# Fitting a nanobody to a strand edge and a helix

A strand edge beside a helix poses two chemical problems at once. The strand offers backbone groups that need precisely aligned partners, while the helix mixes hydrophobic patches with charges that are costly to shield from water. Here a nanobody (VHH) meets such a site on a GnaT-family acetyltransferase from Eubacteriales.

Target: MDFIVREAKLSDLDNILKLWRELSVDQLGKDNYYKGSLEFNCGDRQIKESIINDNCGIFVVEYNEEIHGFVEVWINRKDFAFEHNDYAYILHYYINENGRNVRNIFSIIYHLYKIAEEWAISKGKPYIISDAFEHNERIVKFLRRVGVSKYKTRMVRKI

Starting nanobody: QVQLVESGGGMVQPGGSLRLSCAASGFTRPGLLMSWVRRAPGKGPEWVSTITLSGVYTYYADSVKGRFTISRDNAKNTLYLQMNSLKPEDTALYYCARSDAYYSPNIQYDYWGQGTQVTVSS

Modelled complex:
Amino acid sequence: MDFIVREAKLSDLDNILKLWRELSVDQLGKDNYYKGSLEFNCGDRQIKESIINDNCGIFVVEYNEEIHGFVEVWINRKDFAFEHNDYAYILHYYINENGRNVRNIFSIIYHLYKIAEEWAISKGKPYIISDAFEHNERIVKFLRRVGVSKYKTRMVRKI
Amino acid sequence: QVQLVESGGGMVQPGGSLRLSCAASGFTRPGLLMSWVRRAPGKGPEWVSTITLSGVYTYYADSVKGRFTISRDNAKNTLYLQMNSLKPEDTALYYCARSDAYYSPNIQYDYWGQGTQVTVSS
């Protein structure tokens, strides 16, 4: 399967928003604490601003003239949980069902991660971080394969 | 208007050295992949070397490994090729090429320069 992994453009906005809404629905089905973005108009402005923001990198995978996945990476976020407050943060990542069912899915995931890593390094960031929910064993295994290790665990109890 | 302009070519004796430069202008961002491609007289294009956006990863054709070094300075929007131990077979027109995406299965270049001539002869 021929594919392209590239930086998002403003002309991609509608397709990225579609994927963003799918991600939100997918999260709701897997996490009792997640409420998601329930208002589509709220997400439109946020994603448009993120595409043009110099502190944000949004990268997409495209094949058959359609965008099937994206990664959203931020720098210069405040976070008191890290000793070096100097990192790039993978805030959102998603590949839709059609993208997940192609034979070269690992190459697609790898290049989405790789373009994010290259961007972060080019911005002078010595660390890249991402969160993974406990039930996402496949993404955790992928992250370890590319050299990402566990840093901290969020624990929860209903009271 | 975007442009890639190579410089630093010239005539040199076998065993000599040259440093090529490629100045990029008009681009709003550094290129994801930058490459040198050469074209010897009567031959098609031959890939020489590629460097990634960060500069950390570099790749070379077998014919130039150990003799050529690719580098980039993103603050100056400039790509470099240090060529040492030059041979007559290195005689070619050397092009700077830029790609703004990972194209699978084969690299594709979105922008090319006009080339700079390197001639290695006694």

Every structure and outcome below reflects a computational prediction, not a laboratory measurement. Numbering is sequential along each chain and follows no antibody scheme.

At the start, the binder's CDR3 loop lies along the target strand from F3 to R6, CDR2 gathers around the helix at E118, and CDR1 reaches target residues E7 and I115. Each mutant is made from, and compared with, the best design so far, called the template.

## 1. L32F

The CDR1 edit L32F is expected to reduce affinity sharply. The template's leucine rests against I115 of the target helix, whereas the mutant cannot be placed on the target with confidence. A broad, rigid ring may fit this spot less readily than an aliphatic chain does. Leucine stays.

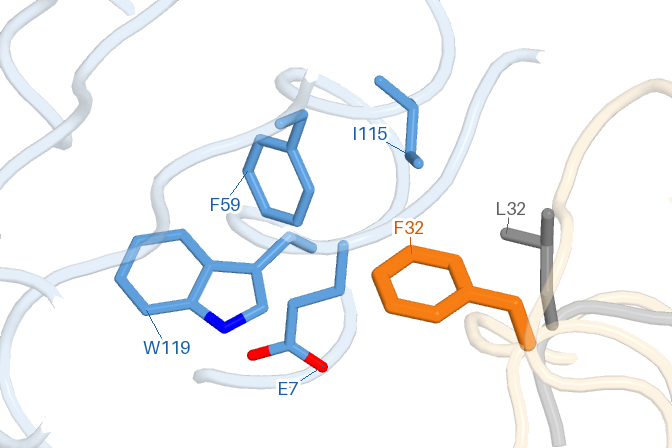
L32F is shown near E7, F59, I115 and W119, with the old side chain gray, the new one orange and the target's residues blue. Throughout, dashed lines are the polar contacts of just the one model drawn; a bond that most other predictions lack is treated as absent in the text.

## 2. Y103V

With Y103V, in CDR3, a large reduction in affinity is expected. The tyrosine lies against the target's I4, between two binder residues that hydrogen-bond to the strand backbone. The valine mutant yields no reliable complex. Although valine generally suits strands, it may be too short to cover I4 as the ring does.

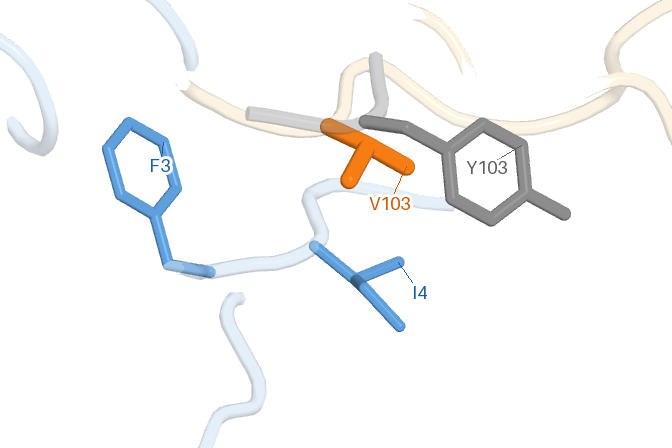
Y103V is shown beside target residues F3 and I4.

## 3. Y102N

Y102N is expected to reduce affinity greatly. This CDR3 tyrosine joins the two halves of the site: it touches the target's V5 and pairs with its backbone, while also contacting H111, K114 and I115 on the helix. The mutant's placement is uncertain, plausibly because a small, polar amide cannot fill the space between strand and helix.

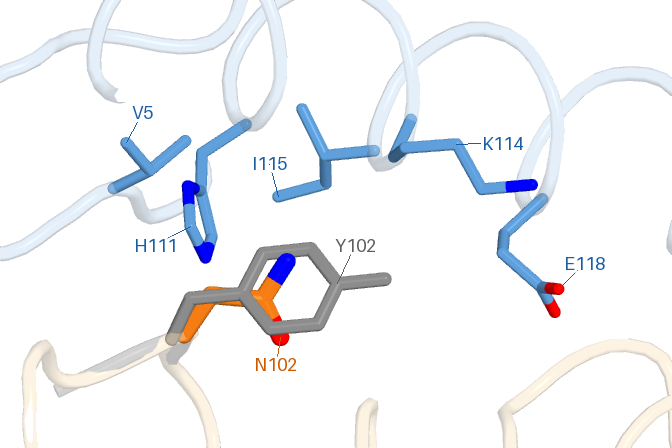
Y102N is shown among target residues V5, H111, K114, I115 and E118.

## 4. Y57F/Y102L

Together, Y57F and Y102L are expected to reduce affinity. In CDR2, F57 still touches the target's E118, but loses its hydrogen bond and packing with K114. L102 keeps the backbone bond to V5 but packs against only H111 and I115. The binder's L53 also lets go of E118. Both edits withdraw contact from K114, and their shares of the loss cannot be separated.

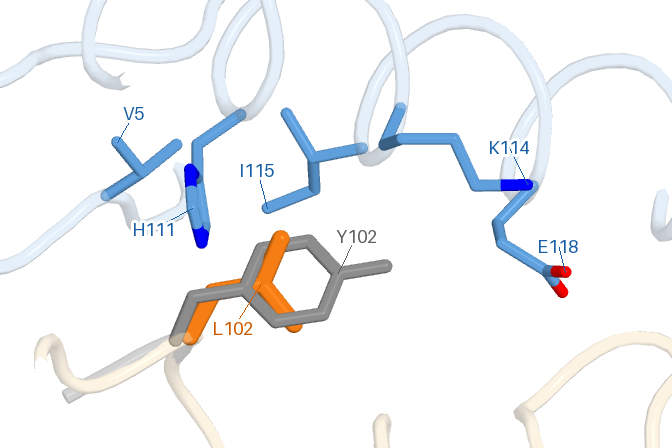
Y102L is shown with target residues V5, H111, K114, I115 and E118.

## 5. S54N

Affinity is expected to be much reduced by S54N. The CDR2 serine hydrogen-bonds to the target's E118 through both backbone and side chain, and touches I121. Asparagine makes the same contacts, so these do not explain the result. Its longer side chain may simply be harder to accommodate around the carboxylate.

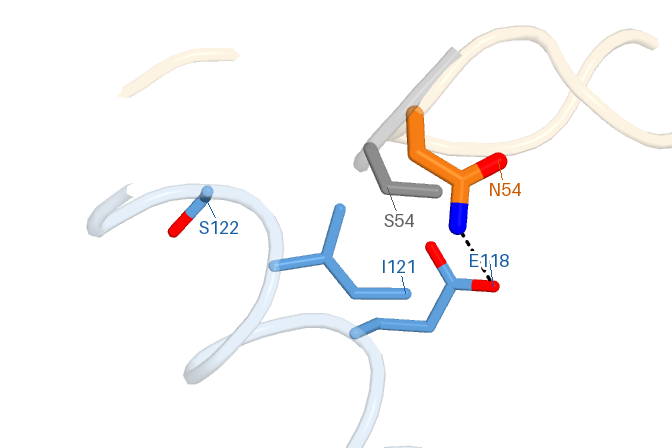
S54N is shown next to target residues E118, I121 and S122.

## 6. T52V

The edit T52V is expected to reduce affinity. Valine has nearly the shape of threonine, with a methyl in place of the hydroxyl, and it keeps contact with the target's E118 while losing the hydrogen bond. Elsewhere in CDR2, L53 loses its backbone bond and packing with E118, and Y57 no longer leans on the target's K114. The hydroxyl thus appears to help position the whole loop.

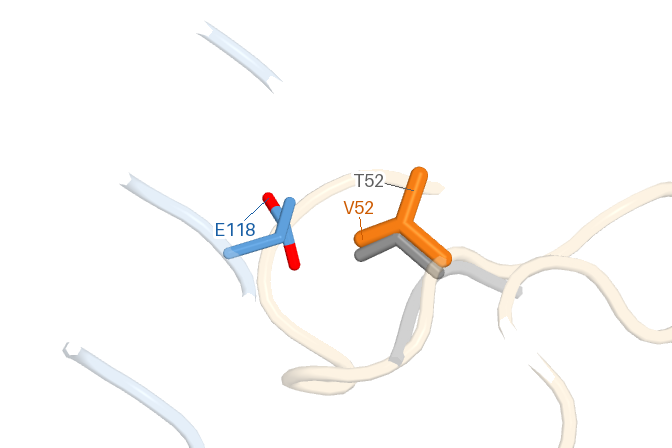
T52V is shown with the target's E118.

## 7. Y57Q

Y57Q is expected to leave affinity about unchanged. Glutamine gives up the ring's packing against the target's K114 and E118 but preserves the hydrogen bond to K114. This suggests that the aromatic surface is dispensable here, at least when a polar group can reach the lysine. The template keeps its tyrosine.

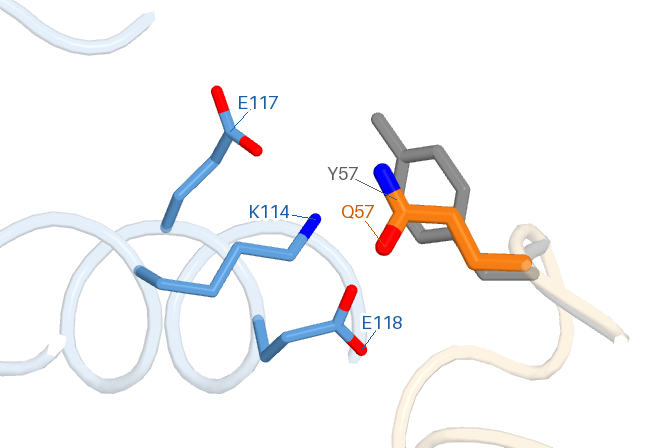
Y57Q is shown near target residues K114, E117 and E118.

## 8. L32F/A101V

Reduced affinity is expected for L32F/A101V. F32 keeps the target's I115 and also reaches E7 and F59, while position 101 trades the target's R6 for I4. Contacts shift along the helix too: binder residues T52 and L53 stop packing against E118, S54 and Y102 begin to, and Y102 leaves H111. The penalty is milder than for L32F alone, so valine may partly accommodate the ring, but neither edit is kept.

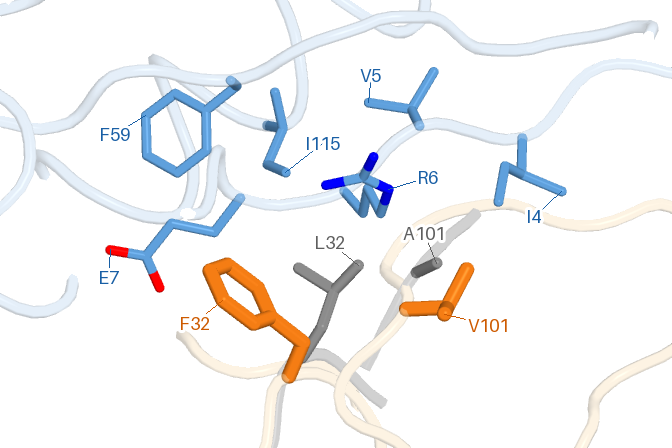
L32F and A101V are shown with target residues I4, V5, R6, E7, F59 and I115.

## 9. L53I/Y102M

The pair L53I/Y102M is expected to reduce affinity severely. In the template, L53 bonds through its backbone to the target's E118 and packs against E118 and S122, while Y102 spans strand and helix. No dependable arrangement emerges for the mutant. Isoleucine's branch near the backbone could disturb CDR2, or flexible methionine could be a poor substitute for the ring, or both.

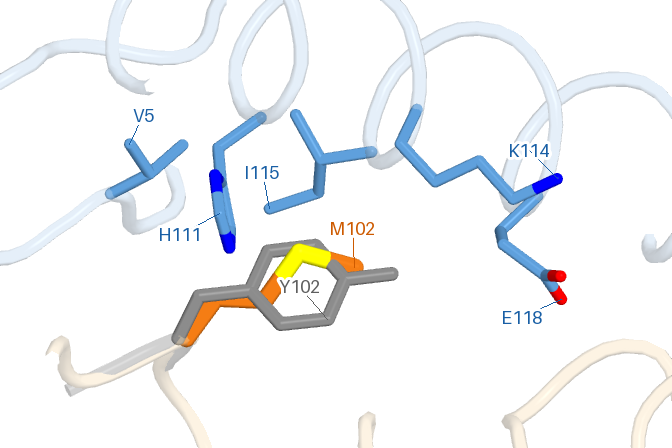
Y102M is shown among target residues V5, H111, K114, I115 and E118.

## 10. L32M

Little change in affinity is expected from L32M. Methionine holds the contact with the target's I115 and adds E7. Gains elsewhere, such as the binder's L53 reaching W119, come with losses, such as its A101 leaving R6. The position seems to tolerate a flexible hydrophobic chain better than a ring. The starting design remains the template.

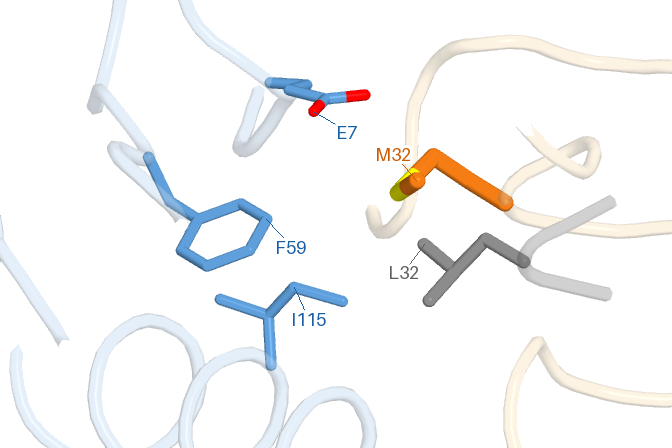
L32M is shown beside target residues E7, F59 and I115.

## 11. R29K/S104L

The pair R29K/S104L is expected to enhance affinity. In CDR1, lysine preserves the salt bridge to the target's E7 without arginine's close approach to the positive K123. In CDR3, leucine retains serine's backbone bond and packing with the target's F3 and extends to H111. Less repulsion and more buried nonpolar surface are both plausible causes, though neither is isolated. This mutant becomes the template.

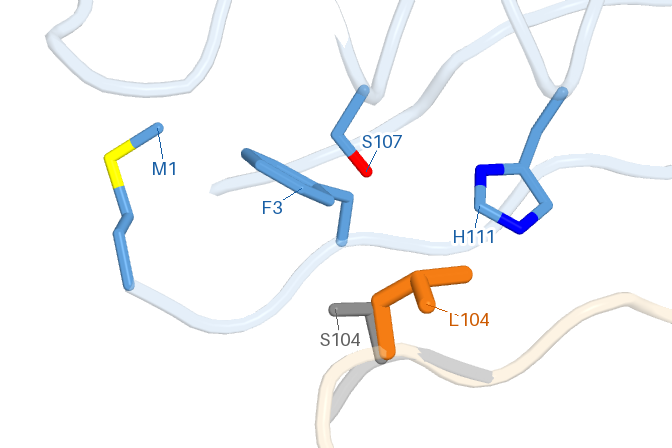
S104L is shown with target residues M1, F3, S107 and H111.

## 12. L104T

With L104T, affinity is expected to hold roughly steady. Threonine maintains the backbone pairing with the target's F3 and the packing against F3 and H111, and its hydroxyl adds a hydrogen bond to the F3 backbone. That bond may only repay the cost of removing the hydroxyl from water. The edit is not carried forward.

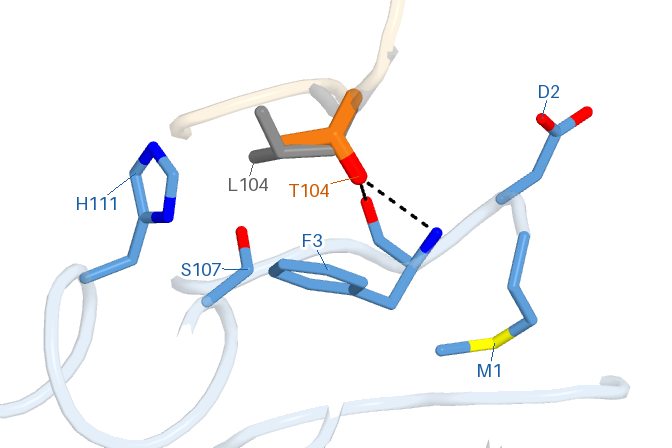
L104T is shown near target residues M1, D2, F3, S107 and H111.

## 13. L32F/L104S

Combining L32F with L104S is expected to reduce affinity steeply. F32 again adds the target's E7 and F59 to its contact with I115. S104 loses the backbone bond to F3 and the contact with H111, only grazing F3 and I4, while the binder's Y103 now pairs with the V5 backbone. Serine did pair with F3 in the starting design, so this apparent slip along the strand cannot be assigned to it alone.

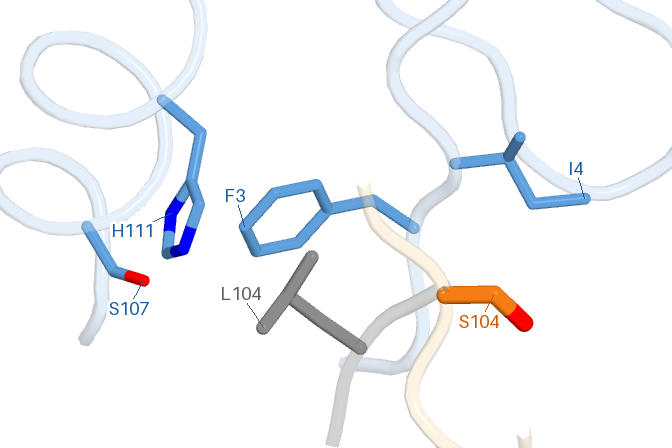
L104S is shown with target residues F3, I4, S107 and H111.

## 14. L104V

L104V is expected to enhance affinity. Like leucine, valine pairs with the backbone of the target's F3 and rests against F3 and H111, so the contacts alone do not account for the gain. Its β-branched shape favors an extended backbone. Threonine shares that shape without the benefit, which suggests that being nonpolar matters too. The template now carries K29 and V104.

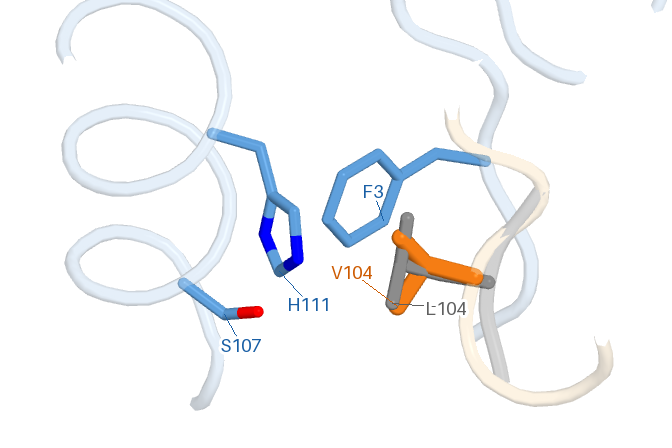
L104V is shown beside target residues F3, S107 and H111.

## 15. S54D

A large reduction in affinity is expected from S54D. Aspartate keeps the backbone bond to the target's E118 and the contact with I121, but replaces serine's side-chain hydrogen bond with a negative charge beside the glutamate. The binder's T52 and L53 lose their hydrogen bonds to E118 as well, and Y57 stops packing against K114. Repulsion between the carboxylates probably unsettles the loop.

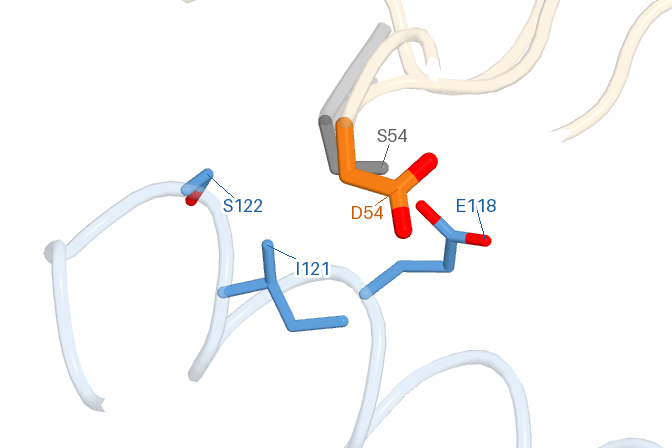
S54D is shown next to target residues E118, I121 and S122.

## 16. D100T

The CDR3 edit D100T is expected to reduce affinity greatly. Aspartate only brushes the target's R6, and threonine only brushes R6 and E7, so direct contacts explain little. Among several shifts elsewhere, the binder's A101 stops packing against R6 and its Y102 against V5. D100 may support the loop shape that presents these neighbors.

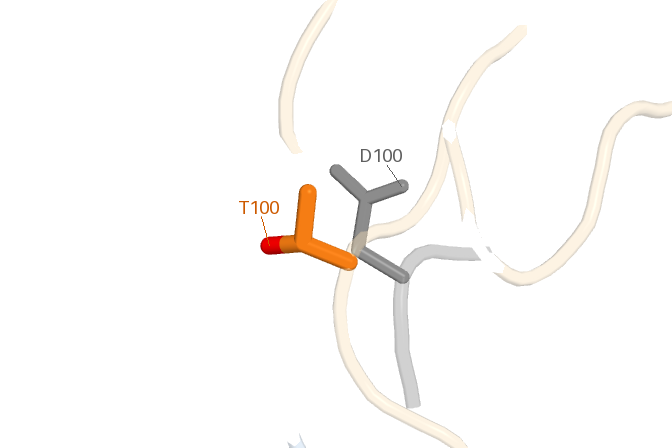
D100T is shown with no target residue close enough to be drawn.

## 17. P105A

P105A is expected to reduce affinity sharply. Proline sits against the target's D2. Alanine keeps that contact, and both it and the binder's V104 gain backbone hydrogen bonds to D2, so lost contacts are not the explanation. Proline's ring restricts the backbone, and loosening CDR3 may cost more than the new bonds return.

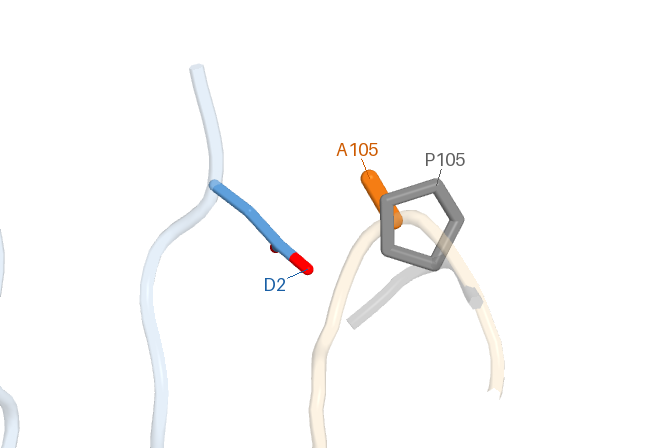
P105A is shown with the target's D2.

## 18. A101K/Y103D

For A101K/Y103D, affinity is expected to be strongly reduced. K101 meets the target's I4 in place of R6, and D103 only skims F3 and I4, where tyrosine packed against I4. Lysine may be unwelcome near the positive R6, and aspartate is probably a poor cover for a hydrophobic patch, but either edit could dominate. Neither is kept.

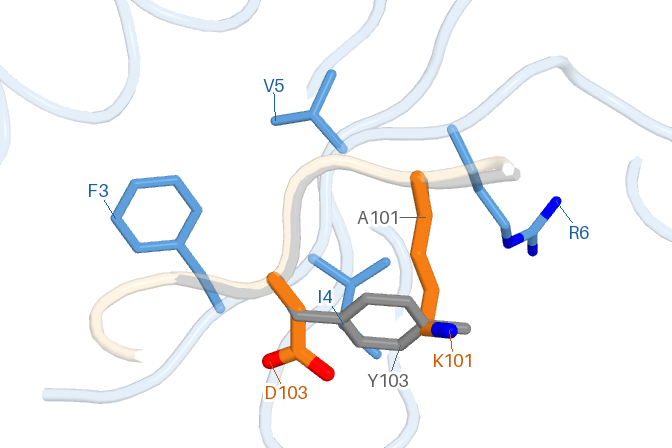
A101K and Y103D are shown along target residues F3, I4, V5 and R6.

## What this target wants from a binder

The best design is mutant 14, which differs from the start by R29K/S104V and is expected to have greatly enhanced affinity.

Final nanobody: QVQLVESGGGMVQPGGSLRLSCAASGFTKPGLLMSWVRRAPGKGPEWVSTITLSGVYTYYADSVKGRFTISRDNAKNTLYLQMNSLKPEDTALYYCARSDAYYVPNIQYDYWGQGTQVTVSS

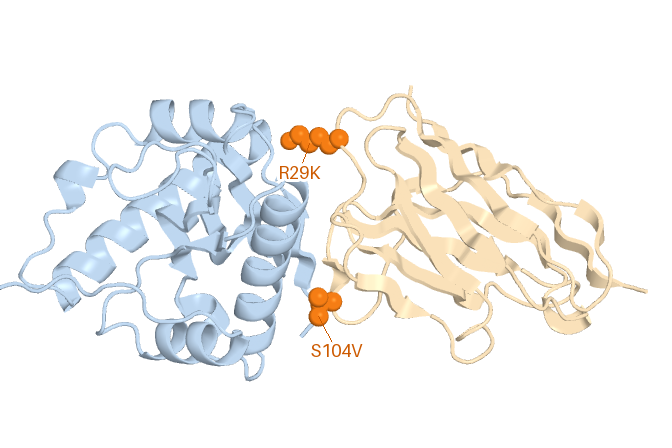
The whole final complex is shown with the target pale blue, the binder pale orange and the changed side chains, K29 and V104, as orange spheres.

Along the strand, the predictions favor a CDR3 that pairs its backbone with the target's V5 and F3 through positions 102 and 104. They prefer tyrosine at 102 to bridge strand and helix, tyrosine at 103 to cover I4, and a compact, nonpolar valine at 104 against F3 and H111. The flanking D100 and P105 are worth keeping despite their modest contacts, perhaps because they shape the loop.

On the helix, they favor small hydroxyl side chains at binder positions 52 and 54, which join the CDR2 backbone in hydrogen-bonding to the target's E118. Position 57 accepts tyrosine or glutamine near K114, although the final model shows Y57 only packing there. In CDR1, leucine or methionine at 32 suits the target's I115, and lysine at 29 pairs with E7 while staying clear of K123.

The predictions disfavor phenylalanine at 32, smaller replacements for the tyrosines at 102 and 103, loss of the hydroxyl at 52 or 54, and a negative charge beside the target's E118, even when such changes bring new contacts.